User: The target is a GNAT family N-acetyltransferase.

Target sequence: MTIRRATIADIPTLMDLLQQVLYVHHVARPDLFQEKGVKYTEDELAALIADDNRPIFVYEDDNGKVLAHMFTIVEDVSAPKVPQKTLFIDDLCVDEAARGQKIGEKLYQFALKYAKEIGCYNLTLNVWSANKSAVRFYERQGMTPQETRMEQIID

Starting minibinder: SRREAERVAMEAALELGSLISLGFDDSEGEKKFEQFLRELERVDPERARRAREKKEELVRAGGVNTSQMFEIFKEVLEEYLRER

Folding the sequences together gives this model.
């Protein structure tokens, strides 16, 4: 297996994995997420693939099949915050056919290593608080809550 | 209550969906499915019975995976949303 930067050839697989993630979110919150949609066009993905500040990684098996993706953003914060670098995991999705191989954990550990290599202060992500399994997964990896987004639906 | 049952179905779909997206094996999915099925039984025993029957059908047909169990709770949630 190999974790590597995405290439243009990966775009069809990236779009499929993004749709898998969107579908999960839509089922859970159909008031917030469309069932089908385009988070990124093919041209936007191509631009992201070329952007070293928004690295996209893929998990590739020994046969060259892409089984997962991880979208990241290198954030440079500036005044009035302490100037420092954050690696933000924007999206992490394992292909449903590739389950049971601990790919999510392997991608997370790669992100930690990458964040250290490029000099980040921290590694962050957002998780829905009702998603207790995802919260527990990231807590087991060593993460702690930084902030909470609160919501009140307007009648 | 119906509102409570809808919440159980939403949380089940969310958690099963995240187990899929994070690449957990199907044993974790089955554990969560049974947990949420028991929660649903307390508030909507008839829908819980039907959901269990659907899972048992899949097991008889050759086994069950987390995506199939997610779809069972997705269907439950859709039924509540149609009834609004």
């Amino acid at each position: 297996m190999t974790i590597r930067r995405a290439t243009i050839a990966d775009i069809p697989t990236l779009m499929d994995l993004l749709q898998q993630v969107l579908y999960v979110h839509h089922v859970a919150r159909p008031d917030l997420f469309q069932e089908k949609g385009v988070k990124y066009t093919e041209d936007e993905l191509a631009a992201l693939i070329a952007d070293d500040n928004r690295p996209i990684f893929v998990y590739e098996d020994d046969n060259g099949k892409v089984l997962a993706h991880m979208f990241t953003i290198v954030e440079d914060v500036s005044a009035p915050k302490v100037p420092q670098k954050t690696l933000f995991i924007d999206d992490l999705c394992v292909d449903e056919a590739a389950r049971g191989q601990k790919i999510g954990e392997k991608l997370y550990q790669f992100a930690l290593k990458y964040a250290k290599e490029i000099g980040c202060y921290n590694l962050t992500l957002n998780v829905w608080s009702a998603n207790k399994s995802a919260v527990r997964f990231y807590e087991r990896q060593g993460m702690t809550p930084q902030e909470t987004r609160m919501e009140q639906i307007i009648d | 209550s119906r509102r409570e049952a809808e919440r159980v179905a939403m949380e089940a779909a969310l958690e099963l969906g995240s187990l899929i997206s994070l690449g957990f094996d199907d044993s974790e999915g089955e554990k969560k499915f049974e947990q949420f099925l028991r929660e649903l039984e307390r508030v909507d025993p008839e829908r819980a019975r039907r959901a269990r029957e659907k899972k048992e059908e899949l097991v008889r047909a050759g086994g069950v995976n987390t995506s199939q169990m997610f779809e069972i709770f997705k269907e439950v949630l859709e039924e509540y949303l149609r009834e609004r």

All structures and effects here come from computation, not from experiment.

What does E15->F + G23->P do to the binder?

Model: It ranks worse than the start, which remains the baseline. The mutations put an aromatic ring on helix 1 and a rigid proline in the following loop. Neither design is placed reliably on the target, so contacts cannot explain the difference.

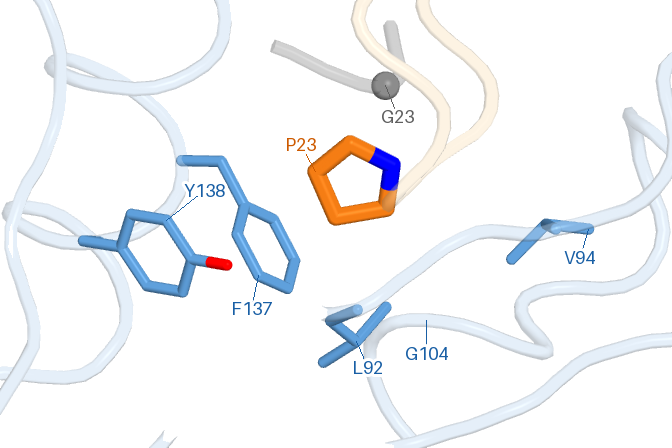
G23->P near target V94, G104 and F137, with the old binder overlaid on the new pose, the old residue gray, the new orange and the target blue. Only one of the repeated predictions is pictured each time, with dashes for its possible hydrogen bonds; a bond that most other predictions lack is treated as absent in the text.

User: And L14->N + D25->Y?

Model: This is also a poorer predicted binder. Helix 1 loses a hydrophobic side chain and the loop trades a charge for a ring, again with no dependable pose to interpret.

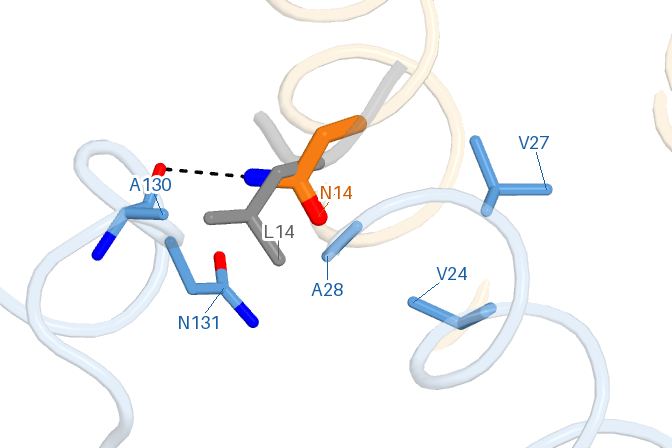
L14->N beside target V24, A28 and N131.

User: What about L14->M + S18->W?

Model: It ranks far better and becomes the baseline. Helix 1 now has a defined position: M14 lies against target A28, W128, A130 and N131, with a backbone hydrogen bond to N131, while W18 meets target N131, S133, A134, F137 and Y138. Added nonpolar contact probably helps, though neither mutation can be credited alone.

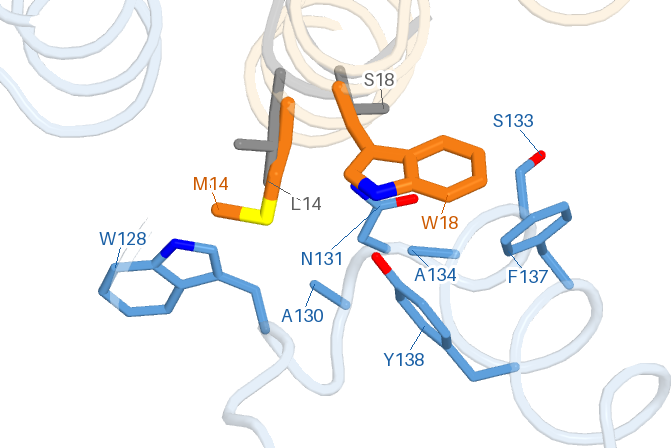
L14->M + S18->W among target W128, N131, F137 and Y138.

User: How does Q35->E + N65->T fare?

Model: It is predicted to strengthen binding, and both mutations are kept. The contacts do not show why: position 35 in helix 2 has no persistent partner before or after, and loop residue 65 touches target R99 either way.

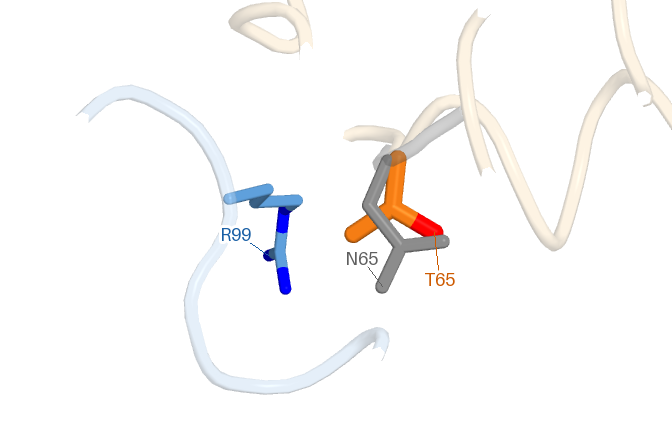
N65->T next to target R99.

User: What happens with E15->S + S21->L?

Model: The mutant ranks far worse. On helix 1, L21 adds contact with target Q20, V21 and V24, but S15 gives up glutamate's packing against target N131 and S133. Elsewhere, some contacts form while binder M14 and K32 lose hydrogen bonds. These mixed changes leave the cause unclear.

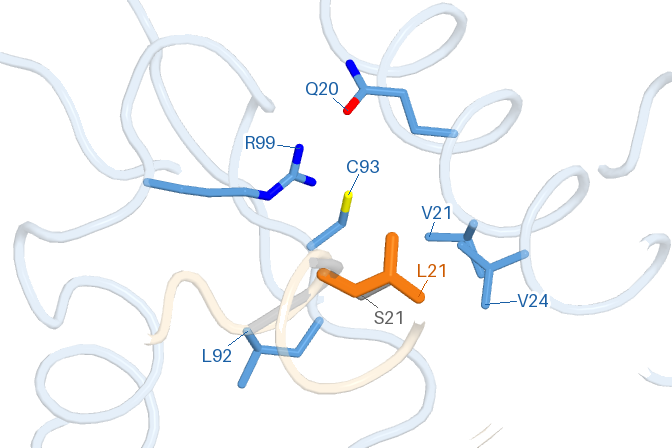
S21->L with target Q20, V21 and V24.

User: And G23->Y + S67->K + K74->Y?

Model: Predicted binding is much weaker, and no reliable pose remains. In the baseline, G23 makes a backbone hydrogen bond with target G100, while on helix 4, S67 bonds to target E96 and K74 rests on target Y23 and V27. Bulkier replacements could disturb any of these.

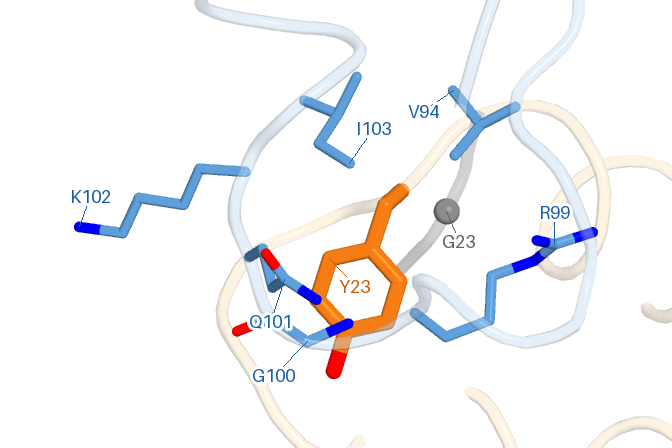
G23->Y near target R99, G100 and Q101.

User: What does M14->R + E71->F do?

Model: It ranks far below the baseline, with its placement now uncertain. Arginine brings charge to the largely nonpolar site by target A28 and W128, and phenylalanine cannot make E71's hydrogen bond to target Y23. Either could be responsible.

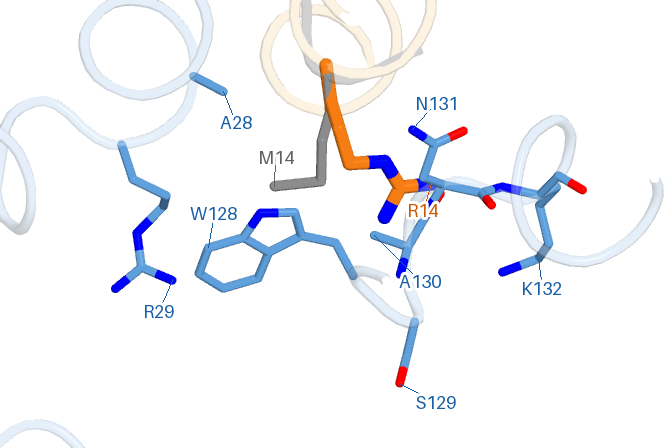
M14->R, overlaid on the earlier pose, near target A28, W128 and N131.

User: How about A13->V + E15->S + W18->G?

Model: This is a better predicted binder and the new baseline. V13 reaches target V27 as well as A28, and S15 hydrogen-bonds to the target backbone at A130 and K132. G18 only grazes target N131, so tryptophan's broad contact is dispensable here. Binder M10 and L19 gain contacts, suggesting that helix 1 settles differently.

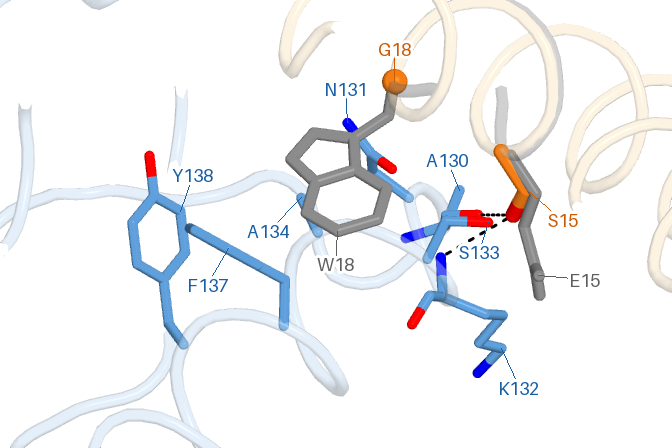
E15->S + W18->G beside target A130, K132, S133 and F137.

User: What comes of V13->Y + G23->N?

Model: It ranks much worse and has no trustworthy pose. Tyrosine may be too large for valine's place against target V27 and A28. Alternatively, the binder loop may need glycine to bring its backbone up to target G100.

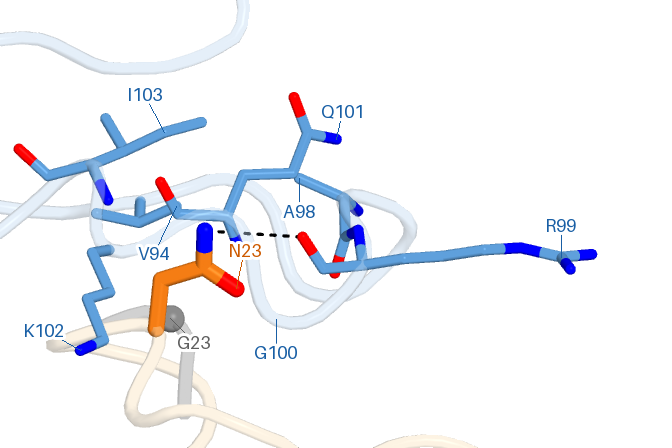
G23->N near target V94, R99 and G100.

User: And E11->R + F24->M + E71->Q?

Model: Together they are predicted to weaken binding greatly. Binder residues 11 and 24 still touch target A130 and F137, respectively, but Q71 loses the hydrogen bond to target Y23. That loss and the charge reversal at 11 may contribute, though the contacts change little for so large a drop.

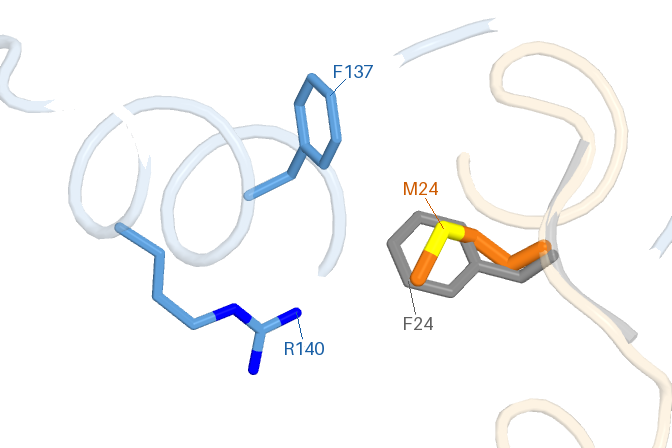
F24->M with target F137 and R140.

User: What about G18->Y + F24->K?

Model: It is a far poorer predicted binder and cannot be placed with confidence. Lysine replaces a ring that lay against target F137, and tyrosine adds bulk near target N131. Since tryptophan fits at 18 in an earlier baseline, size alone is an incomplete explanation.

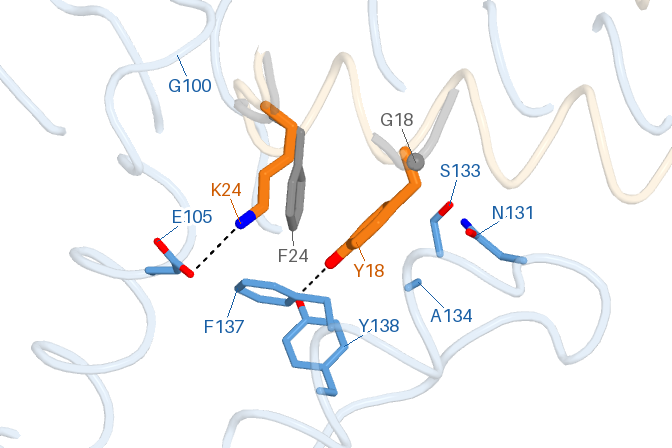
G18->Y + F24->K among target N131, S133, F137 and Y138.

User: How does E11->I + M14->H + G17->F compare?

Model: It ranks far worse. F17 gains packing against target V21 and V24, but H14 lacks methionine's contacts with target H25 and W128, and binder V13 leaves target V27 and A28. Flexible methionine may fill its site better, or the new ring at 17 may displace the helix.

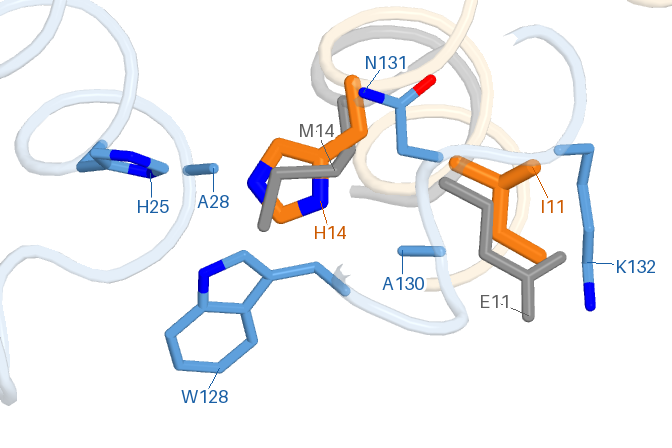
M14->H + E11->I near target H25, W128, A130 and K132.

User: What does S21->L + K32->Y do?

Model: It ranks better, and both mutations join the baseline. L21 keeps the backbone hydrogen bond with target V94 and adds packing against Q20, V21 and V24. Y32 replaces a positive charge near target R136 with packing and a hydrogen bond. Salt bridges also form from binder E35 to target R136 and from binder E11 to target K132.

S15 and L21 rank far worse together in the earlier mutant carrying A13, W18 and K32, so their value seems to depend on their surroundings.

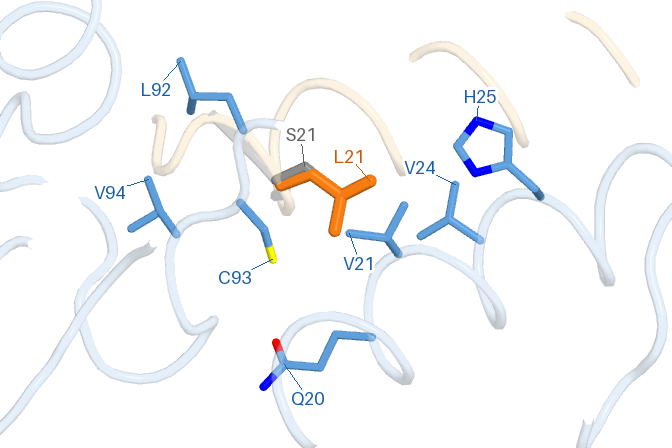
S21->L among target Q20, V21, V24 and V94.

User: And L22->Y + F24->Y?

Model: Predicted binding weakens. The tyrosines hydrogen-bond to target Y138 and R140, respectively, but residue 22 loses its backbone bond with target G104, and binder E71 its bond to target Y23. The new polar contacts may come at the expense of the wider fit.

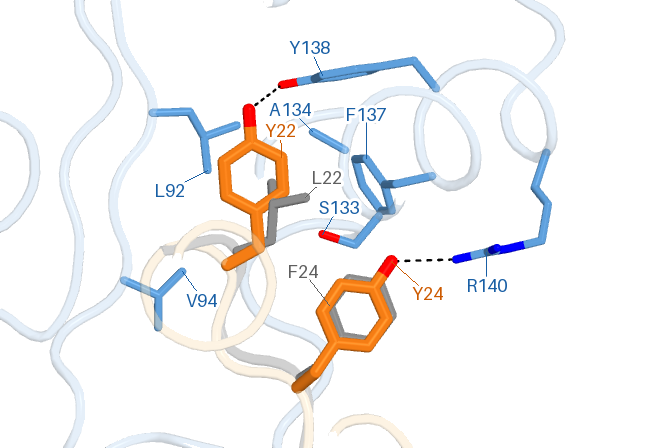
L22->Y + F24->Y with target L92, F137, Y138 and R140.

User: What about S15->E + D25->E + K74->I?

Model: This mutant ranks much worse. E15 gains a salt bridge with target R136 but loses serine's bonds to the target backbone at A130 and K132, and binder M10, E11 and M14 each shed contact. E25 touches target G100 and I74 stays on target V27, so a shift of helix 1 is a plausible cause.

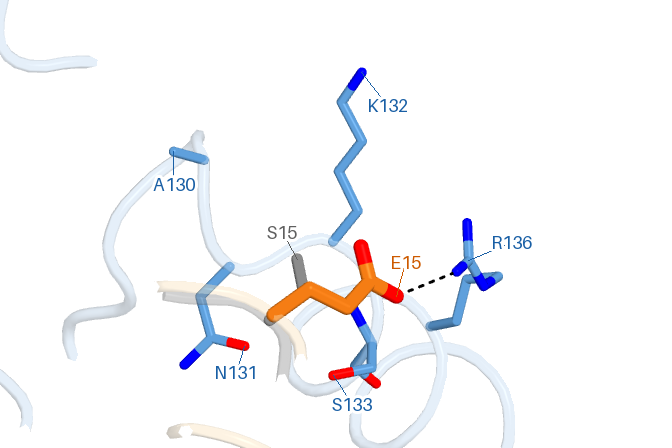
S15->E beside target A130, K132, S133 and R136.

User: How does F24->E + T65->G fare?

Model: It ranks about level, and the baseline stays. E24 exchanges packing against target F137 for a salt bridge with target R140, perhaps an even trade, while G65 gives up only a glancing contact with target R99.

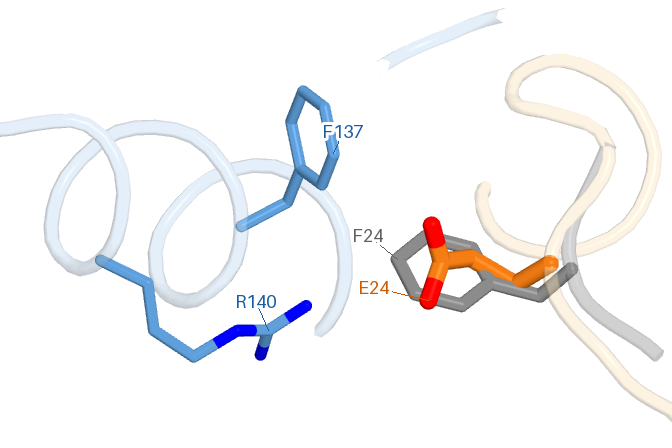
F24->E with target F137 and R140.

User: Which design is best overall, and what does this target want?

Model: The best carries A13->V + L14->M + E15->S + S18->G + S21->L + K32->Y + Q35->E + N65->T and ranks far better than the start.

Its sequence: SRREAERVAMEAVMSLGGLILLGFDDSEGEKYFEEFLRELERVDPERARRAREKKEELVRAGGVTTSQMFEIFKEVLEEYLRER

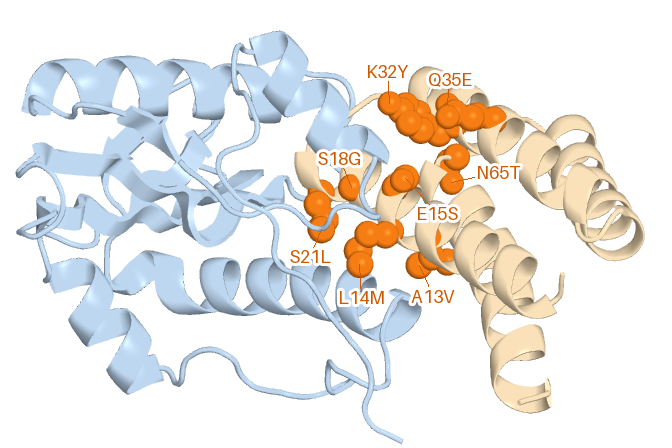
The final complex, with the target pale blue, the binder pale orange and side chains that differ from the start as orange spheres.

The predictions favor an interface led by binder helix 1. It offers valine at 13 to target V27 and A28, methionine at 14 to target H25 and W128, and leucine at 21 to target V21 and V24. These work alongside small residues: serine at 15, bonding to the target backbone, and glycine at 18. The backbones of binder L21, L22 and G23 pair with target V94, G104 and G100, respectively.

Around that core, the favored design meets the target's positive residues with acidic or hydrogen-bonding partners: binder E11 for target K132, D26 for R99, and Y32 and E35 for R136. On helix 4, F70 covers target Y23, V24 and V27, while S67 and E71 bond to target E96 and Y23. Position 24 appears to accept phenylalanine or glutamate.

The predictions disfavor mutants that replace G23, put polar or charged residues at 14, lose E71, or add rings at 13, 17 or 22. Every mutant combines mutations, so these preferences for individual positions remain inferences.